Engineer: The target is a DUF1844 domain-containing protein from Desulfovibrionales.

Target sequence: MSEKNEEKIIVNDRRVKLDDDEPSESEARKLAEKKMAHDYEEASKNKELHFPKVDFSTFIISLSSSALVHLGEVPEPESGKTQPNLALAKHTIDVLGILEEKTKGNLTVQEEKLLRDVLFDLRMKYVQKAG

Starting minibinder sequence: SDEDYSLDELREMIEAAKEDPDKALRFYRTVFRMMRRAAERAREDPEAGERARAIFNLFVEFFAFSLSLRDTDPERYLRIARARSEALAEARRQ

The two are predicted to dock like this:
Amino acid sequence: MSEKNEEKIIVNDRRVKLDDDEPSESEARKLAEKKMAHDYEEASKNKELHFPKVDFSTFIISLSSSALVHLGEVPEPESGKTQPNLALAKHTIDVLGILEEKTKGNLTVQEEKLLRDVLFDLRMKYVQKAG
Amino acid sequence: SDEDYSLDELREMIEAAKEDPDKALRFYRTVFRMMRRAAERAREDPEAGERARAIFNLFVEFFAFSLSLRDTDPERYLRIARARSEALAEARRQ
Repeated sequence: MSEKNEEKIIVNDRRVKLDDDEPSESEARKLAEKKMAHDYEEASKNKELHFPKVDFSTFIISLSSSALVHLGEVPEPESGKTQPNLALAKHTIDVLGILEEKTKGNLTVQEEKLLRDVLFDLRMKYVQKAG
Repeated sequence: SDEDYSLDELREMIEAAKEDPDKALRFYRTVFRMMRRAAERAREDPEAGERARAIFNLFVEFFAFSLSLRDTDPERYLRIARARSEALAEARRQ
């Protein structure tokens, strides 16, 4: 006498022993995340986009450039002046360090090289300025 | 110099500096001067503010190129880095 006890539905997903008709909490989460990603992309399809496409390399370069501004290695675009902020420079460099650690094994060869080169250059400049 | 360049002319200077690092100093001098002028005008003209950011993005493009040289041509990388430091020191005096 087989029976399925289907009282639980996806909304209450913490049950350990689920029958085969009910997705696990992990599967339900993945489905919800896929739907949100799809809806996010759909919301943008008919809109005029005014910015360049973002990828990992442009993101890293953008952060690096902010660190250079805070290191006083390039004038600020908003003021045209050099106004170093070494605490904010270190903070930005440390963010890049976290990215290197968390992305290990998940970058292309070119992306890994860029991030490594940026970090080496910025840290060296920080030490020079802090010294 | 009393010259302002177009963004396209700055891109031409980038390409020249990629081929000849001795031209990197002129590029950085030009970029820092033009950024400063555009930023000063931005208080009264939002288009000048957008221009300052566009010029900064060109600086970023050449910076990314120079980093690509660190392993393959470290001498050229260092010459470009010194040019940036020299141009910055000059800009600070003004």

Analyst: All structures and binding effects here are computed predictions, so experiments might show something different.

Engineer: What does F56I+L88Q do to the starting binder?

Analyst: It is predicted to destabilize the complex severely. Binder F56, on helix 3, rests against target S65, V69, V74 and P77, while binder L88 meets target E73 and P75. The variant has no reliable placement, but isoleucine plausibly cannot fill the ring's space, and glutamine gives up nonpolar surface. The starting design remains the template, meaning the best design so far, on which each step builds.

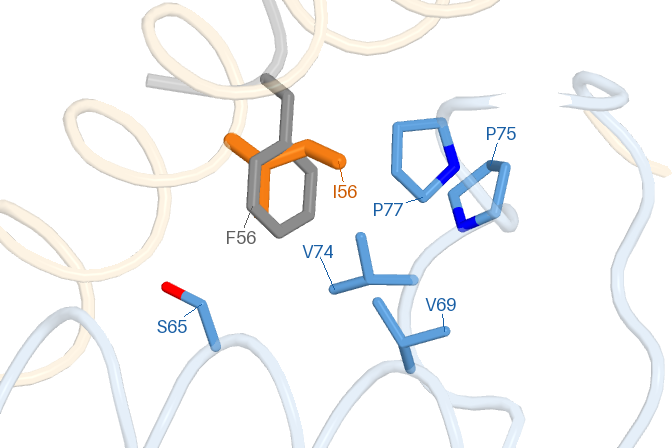
Binder F56I near target S65, V69, V74 and P77, with the old side chain gray, the new one orange and target residues blue. These views use one predicted model apiece and draw its polar contacts as dashes; the description keeps to bonds found in a majority of the models.

Engineer: How does M35Y+L67P fare?

Analyst: Expect it to hurt badly. In the template, binder M35 touches target P75, and binder L67 lies against target D117, V118 and D121. The new contacts are uncertain. Proline tends to break helices, so damage to helix 3 is a reasonable guess, though the bulky tyrosine may contribute.

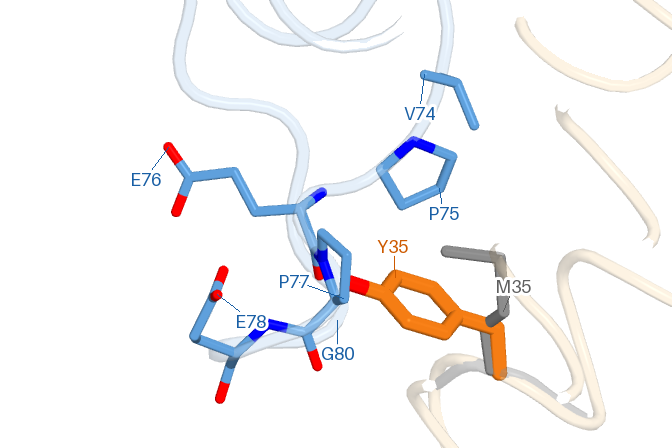
Binder M35Y, overlaid on the earlier design's pose, near target V74, P75 and P77.

Engineer: What about A39L+A64Y?

Analyst: Strong destabilization is predicted. Binder A39 sits against target loop residue S79, and binder A64 against target helix residue I61. Alanine lets surfaces approach closely, so larger side chains could push them apart, although no dependable bound structure emerges to confirm that.

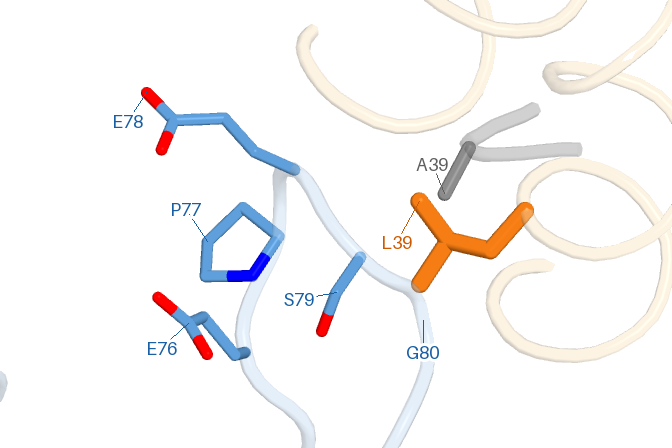
Binder A39L beside the target loop from E76 to G80.

Engineer: And if A39L comes with a different partner, as A39L+F63L?

Analyst: That is also expected to hurt greatly, leaving the binding geometry unresolved. Leucine again replaces the alanine next to target S79, and the binder loses the aromatic ring that covers target L68. Crowding at one site or poorer packing at the other could be responsible.

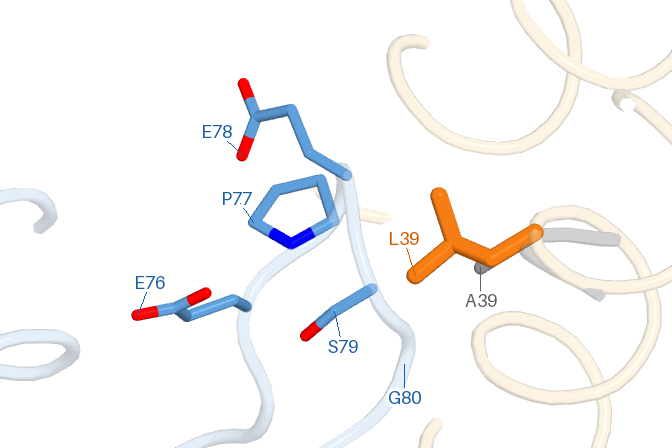
Binder A39L, superimposed on the earlier design's pose, near target E78, S79 and G80.

Engineer: What happens with R70Y+R84Y?

Analyst: The pair is predicted to destabilize the complex sharply. Binder R70 forms a salt bridge with target D117 and leans on target F120, while binder R84 pairs with target E73. The tyrosines cannot be placed with confidence, but they lack the positive charge. Losing those attractions may outweigh any relief of repulsion between binder R84 and target K125.

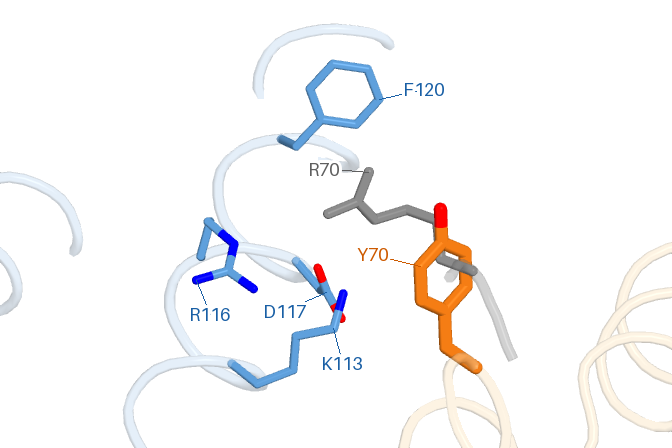
Binder R70Y with target K113, R116, D117 and F120.

Engineer: How does F32M+R53V compare with the template?

Analyst: It is expected to hurt a great deal. Binder F32 covers target V74 and P75, and binder R53 makes a salt bridge with target E78. Both hold the same loop, which a flexible methionine and an uncharged valine may grip less well. Where they would actually sit is unclear.

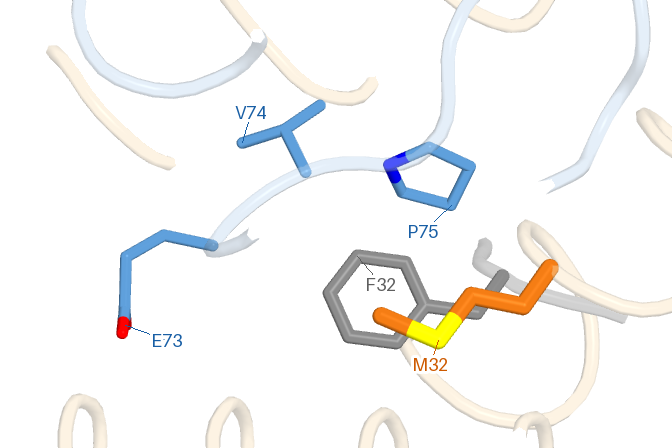
Binder F32M next to target E73, V74 and P75.

Engineer: What is the prediction for F59Y+R84Y?

Analyst: A large destabilization, with no trustworthy arrangement of the partners. Binder F59 nestles against target L68 and V74, where an added hydroxyl might be buried without a hydrogen-bond partner. Replacing binder R84 also removes the charge that pairs with target E73, so either mutation could be costly.

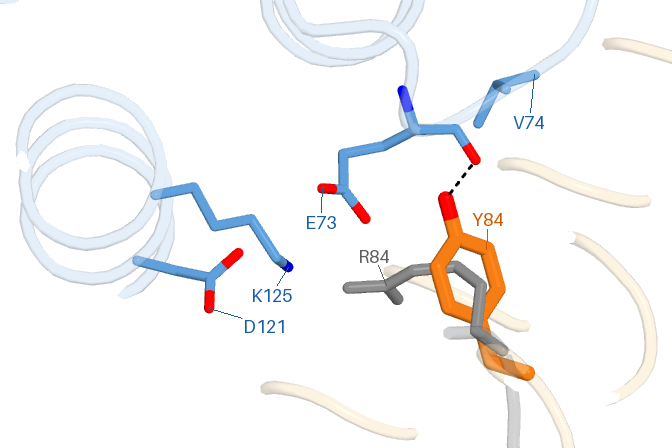
Binder R84Y among target E73, V74, D121 and K125.

Engineer: Suppose the step is A64L+L67R.

Analyst: It is predicted to hurt severely. Binder A64 faces target I61, and binder L67 contacts target V118 between D117 and D121. Those aspartates might seem inviting for arginine, but the variant finds no convincing fit. Extra bulk near target I61 and a charge near nonpolar V118 are both possible causes.

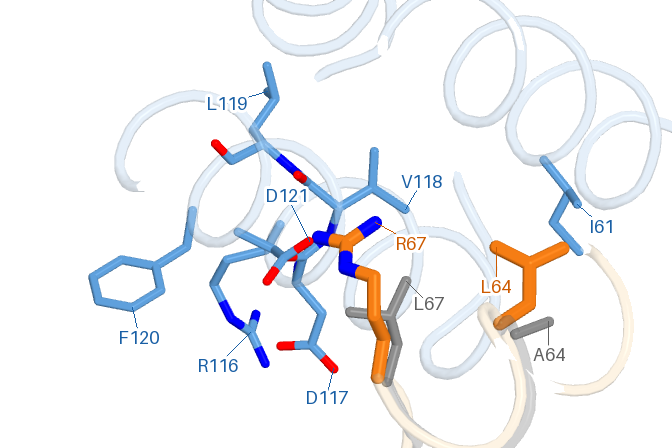
Binder A64L+L67R, overlaid on the earlier design's pose, with target I61, D117, V118 and D121.

Engineer: Where does A39Y+R84N land?

Analyst: It is expected to destabilize the complex greatly, and its contacts cannot be assigned. Tyrosine may crowd target S79 where binder A39 fits, while asparagine cannot reproduce the salt bridge from binder R84 to target E73. This step does not separate the effects.

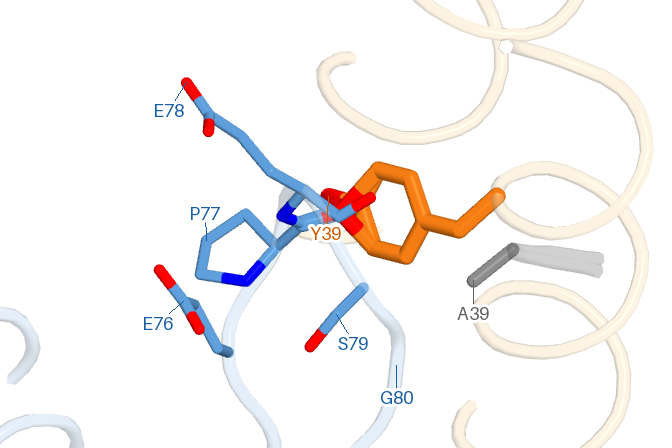
Binder A39Y alongside target P77, E78, S79 and G80.

Engineer: And F59Y+Y77P?

Analyst: This one is expected to hurt, so the starting design is still the template. Binder Y77 hydrogen-bonds to target D121, which proline's side chain cannot do, and proline may distort helix 4. F59Y again adds polarity where the binder meets target L68 and V74. Without a credible bound structure, these remain inferences.

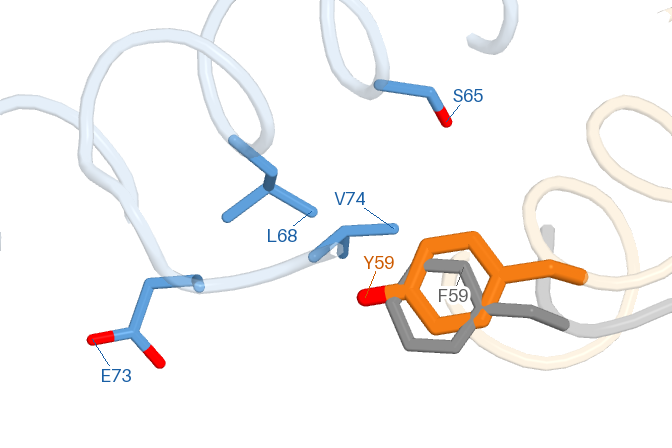
Binder F59Y near target S65, L68, E73 and V74.

Engineer: What comes of F63Y+A81S?

Analyst: It is predicted to stabilize the complex substantially, and it becomes the template. Binder Y63 keeps the ring contact with target L68 and now reaches target D121, forming a hydrogen bond. Binder S81 hydrogen-bonds to target K125, where alanine has no lasting contact. Binder V60 loses its contact with target I61. The gain probably comes from giving charged target groups hydroxyl partners while keeping the aromatic packing, though neither mutation can take sole credit.

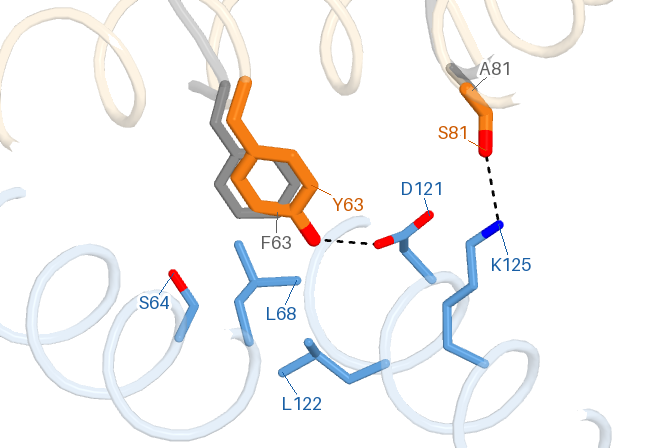
Binder F63Y+A81S with target S64, L68, D121 and K125.

Engineer: On that template, what does R53N+R92Q do?

Analyst: Predicted stability is essentially unchanged, and the template stays. Binder N53 only grazes target P77 and lacks arginine's salt bridge to target E78. Meanwhile, binder Q92 removes a positive charge near target K129 and settles against target T82 with a hydrogen bond. A loss and a gain may cancel, or both may be minor.

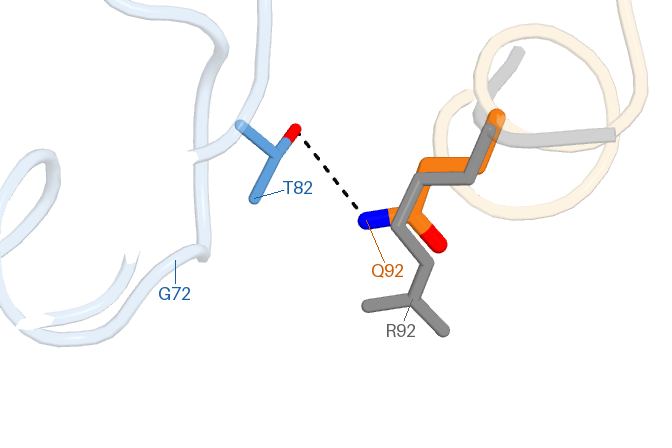
Binder R92Q beside target G72 and T82.

Engineer: How about A39W+R53K?

Analyst: The model expects it to hurt badly and cannot settle on a placement. In the template, binder A39 touches target S79, and binder R53 engages target P77 and E78. Lysine preserves the charge, so suspicion falls more on tryptophan. Every enlargement of binder A39 so far accompanies a large predicted loss, though always alongside another mutation.

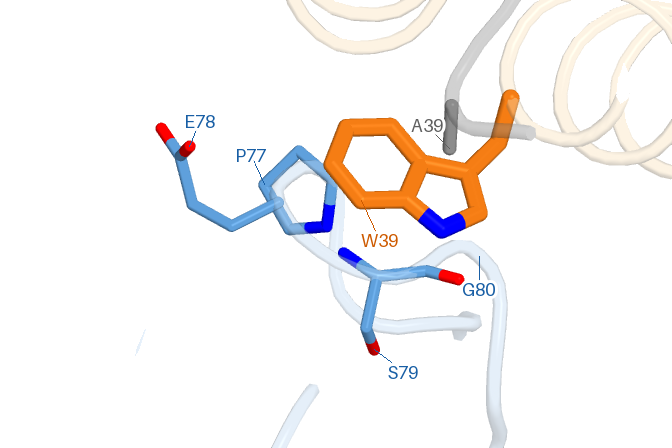
Binder A39W by target P77, E78, S79 and G80.

Engineer: What does R53K+L67F give?

Analyst: It is predicted to destabilize the complex. Binder K53 fails to keep arginine's contacts with target P77 and E78. Binder F67 retains target V118 and D121 and adds L114 and D117, but binder Y63 shifts toward target I61 and S64, hydrogen-bonding to S64 instead of D121. The new ring may displace its neighbor from a better interaction, so broader contact need not mean a better fit.

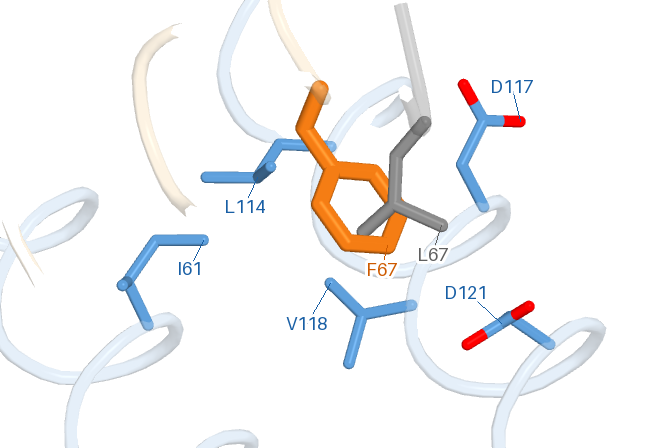
Binder L67F among target I61, L114, D117, V118 and D121.

Engineer: What is the effect of M35I+T72E?

Analyst: It is expected to help, and both mutations join the template. Binder I35 keeps methionine's contact with target P75 but not P77, and binder L88 loses touch with target P75. Binder position 72 has no persistent target contact before or after. The contacts do not explain this improvement.

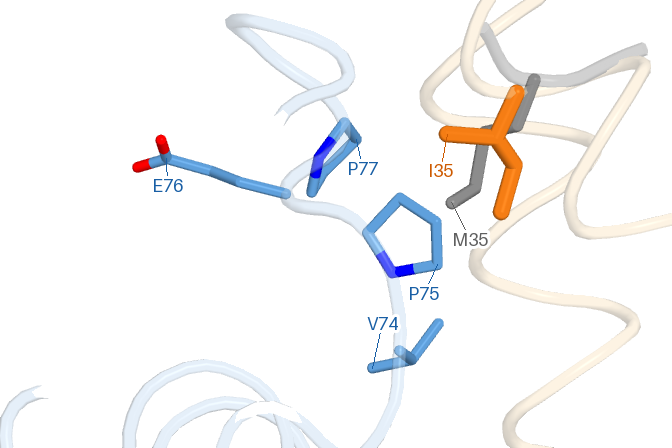
Binder M35I next to target V74, P75, E76 and P77.

Engineer: From there, what about Y63H+S68N?

Analyst: Marked destabilization is predicted. Binder H63 still meets target L68 but no longer engages D121, and binder N68 loses serine's faint contact with target K113. The hydrogen bond from binder S81 to target K125 also disappears, as does the salt bridge from binder D71 to target R116, although binder R70 no longer sits near that like charge. Histidine may be too short to do tyrosine's job, but S68N could share the blame.

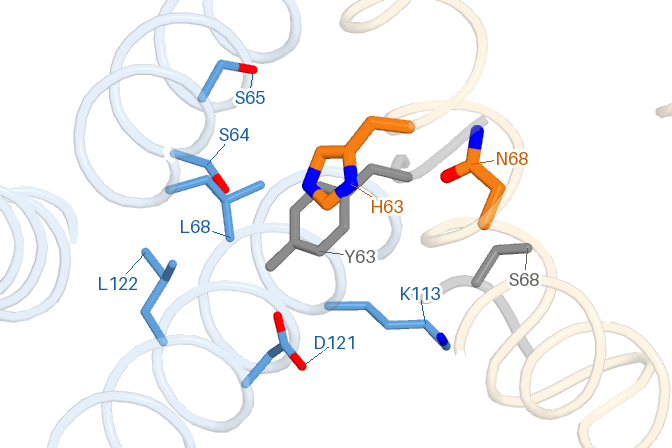
Binder Y63H+S68N with target S64, L68, K113 and D121.

Engineer: How does I35L+R36N turn out?

Analyst: It is expected to hurt greatly, so the template is kept. Binder L35 adds target P77 to the contact with P75, and binder N36 hydrogen-bonds to the backbone of target G80, where arginine simply rests. However, binder R53 lets go of target P77 and E78, and binder S81 loses its bond to target K125. The local gains may come at the price of a poorer fit elsewhere.

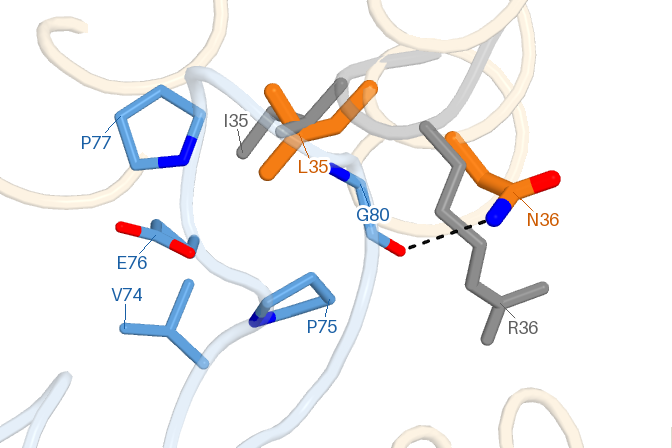
Binder I35L+R36N near target V74, P75, P77 and G80.

Engineer: What follows from F59L+L67R?

Analyst: The pair is predicted to destabilize the complex, and the template stays as it is. Binder L59 keeps phenylalanine's contact with target V74 but loses L68. Binder R67 lies against target V118 as leucine does, adds I61 and forms a salt bridge with D121, while binder Y63 gains contacts with target I61 and S64. Elsewhere, binder F32 parts from target V74, binder I35 from target P75, and binder F56 from target S65. The new salt bridge apparently cannot make up for looser packing across the nonpolar core, though either mutation could cause that loosening.

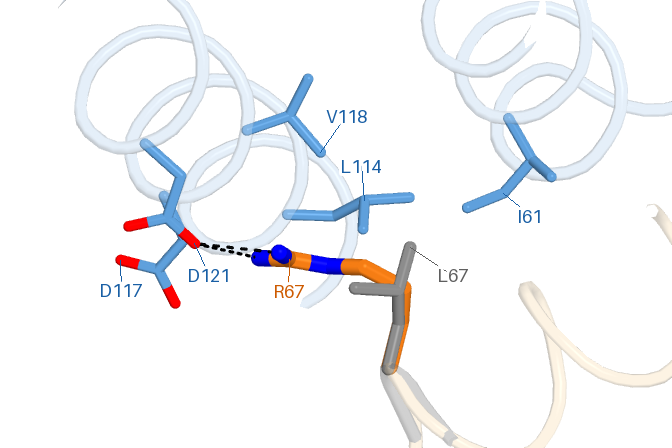
Binder L67R, with the old binder overlaid on the new pose, among target I61, L114, D117, V118 and D121.

Engineer: Which design comes out best overall?

Analyst: The one carrying M35I+F63Y+T72E+A81S, which is predicted to form a far more stable complex than the starting design, with a confidently modelled interface.

Final sequence: SDEDYSLDELREMIEAAKEDPDKALRFYRTVFRMIRRAAERAREDPEAGERARAIFNLFVEFYAFSLSLRDEDPERYLRISRARSEALAEARRQ

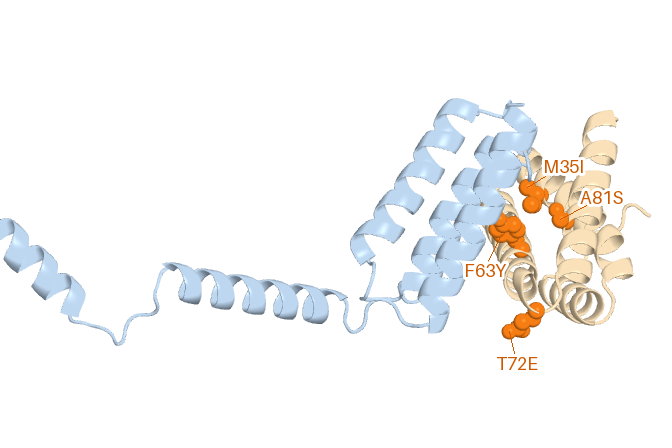
The whole final complex, with the target pale blue, the binder pale orange and side chains that differ from the start as orange spheres.

Engineer: What does this target want from a binder?

Analyst: The predictions favor a nonpolar core, with binder F32, F56 and F59 covering the patch formed by target L68, V69, V74, P75 and P77. Binder I35 sits on target P75, and leucine is the preferred fit at binder position 67, against target V118.

Around that core, they favor matched polar partners: hydroxyls on binder Y63 and Y77 for target D121, and on binder S81 for target K125. Positive binder R70 and R84 pair with target D117 and E73 respectively, while negative binder D71 pairs with target K113 and R116. The salt bridge from binder R53 looks negotiable, at least alongside R92Q.

The predictions argue against bulk at binder positions 39 and 64, proline in the contacting helices, shrinking the core aromatics, and adding a hydroxyl at binder position 59. Because every step changes a pair of residues, each of these single-position preferences is an inference.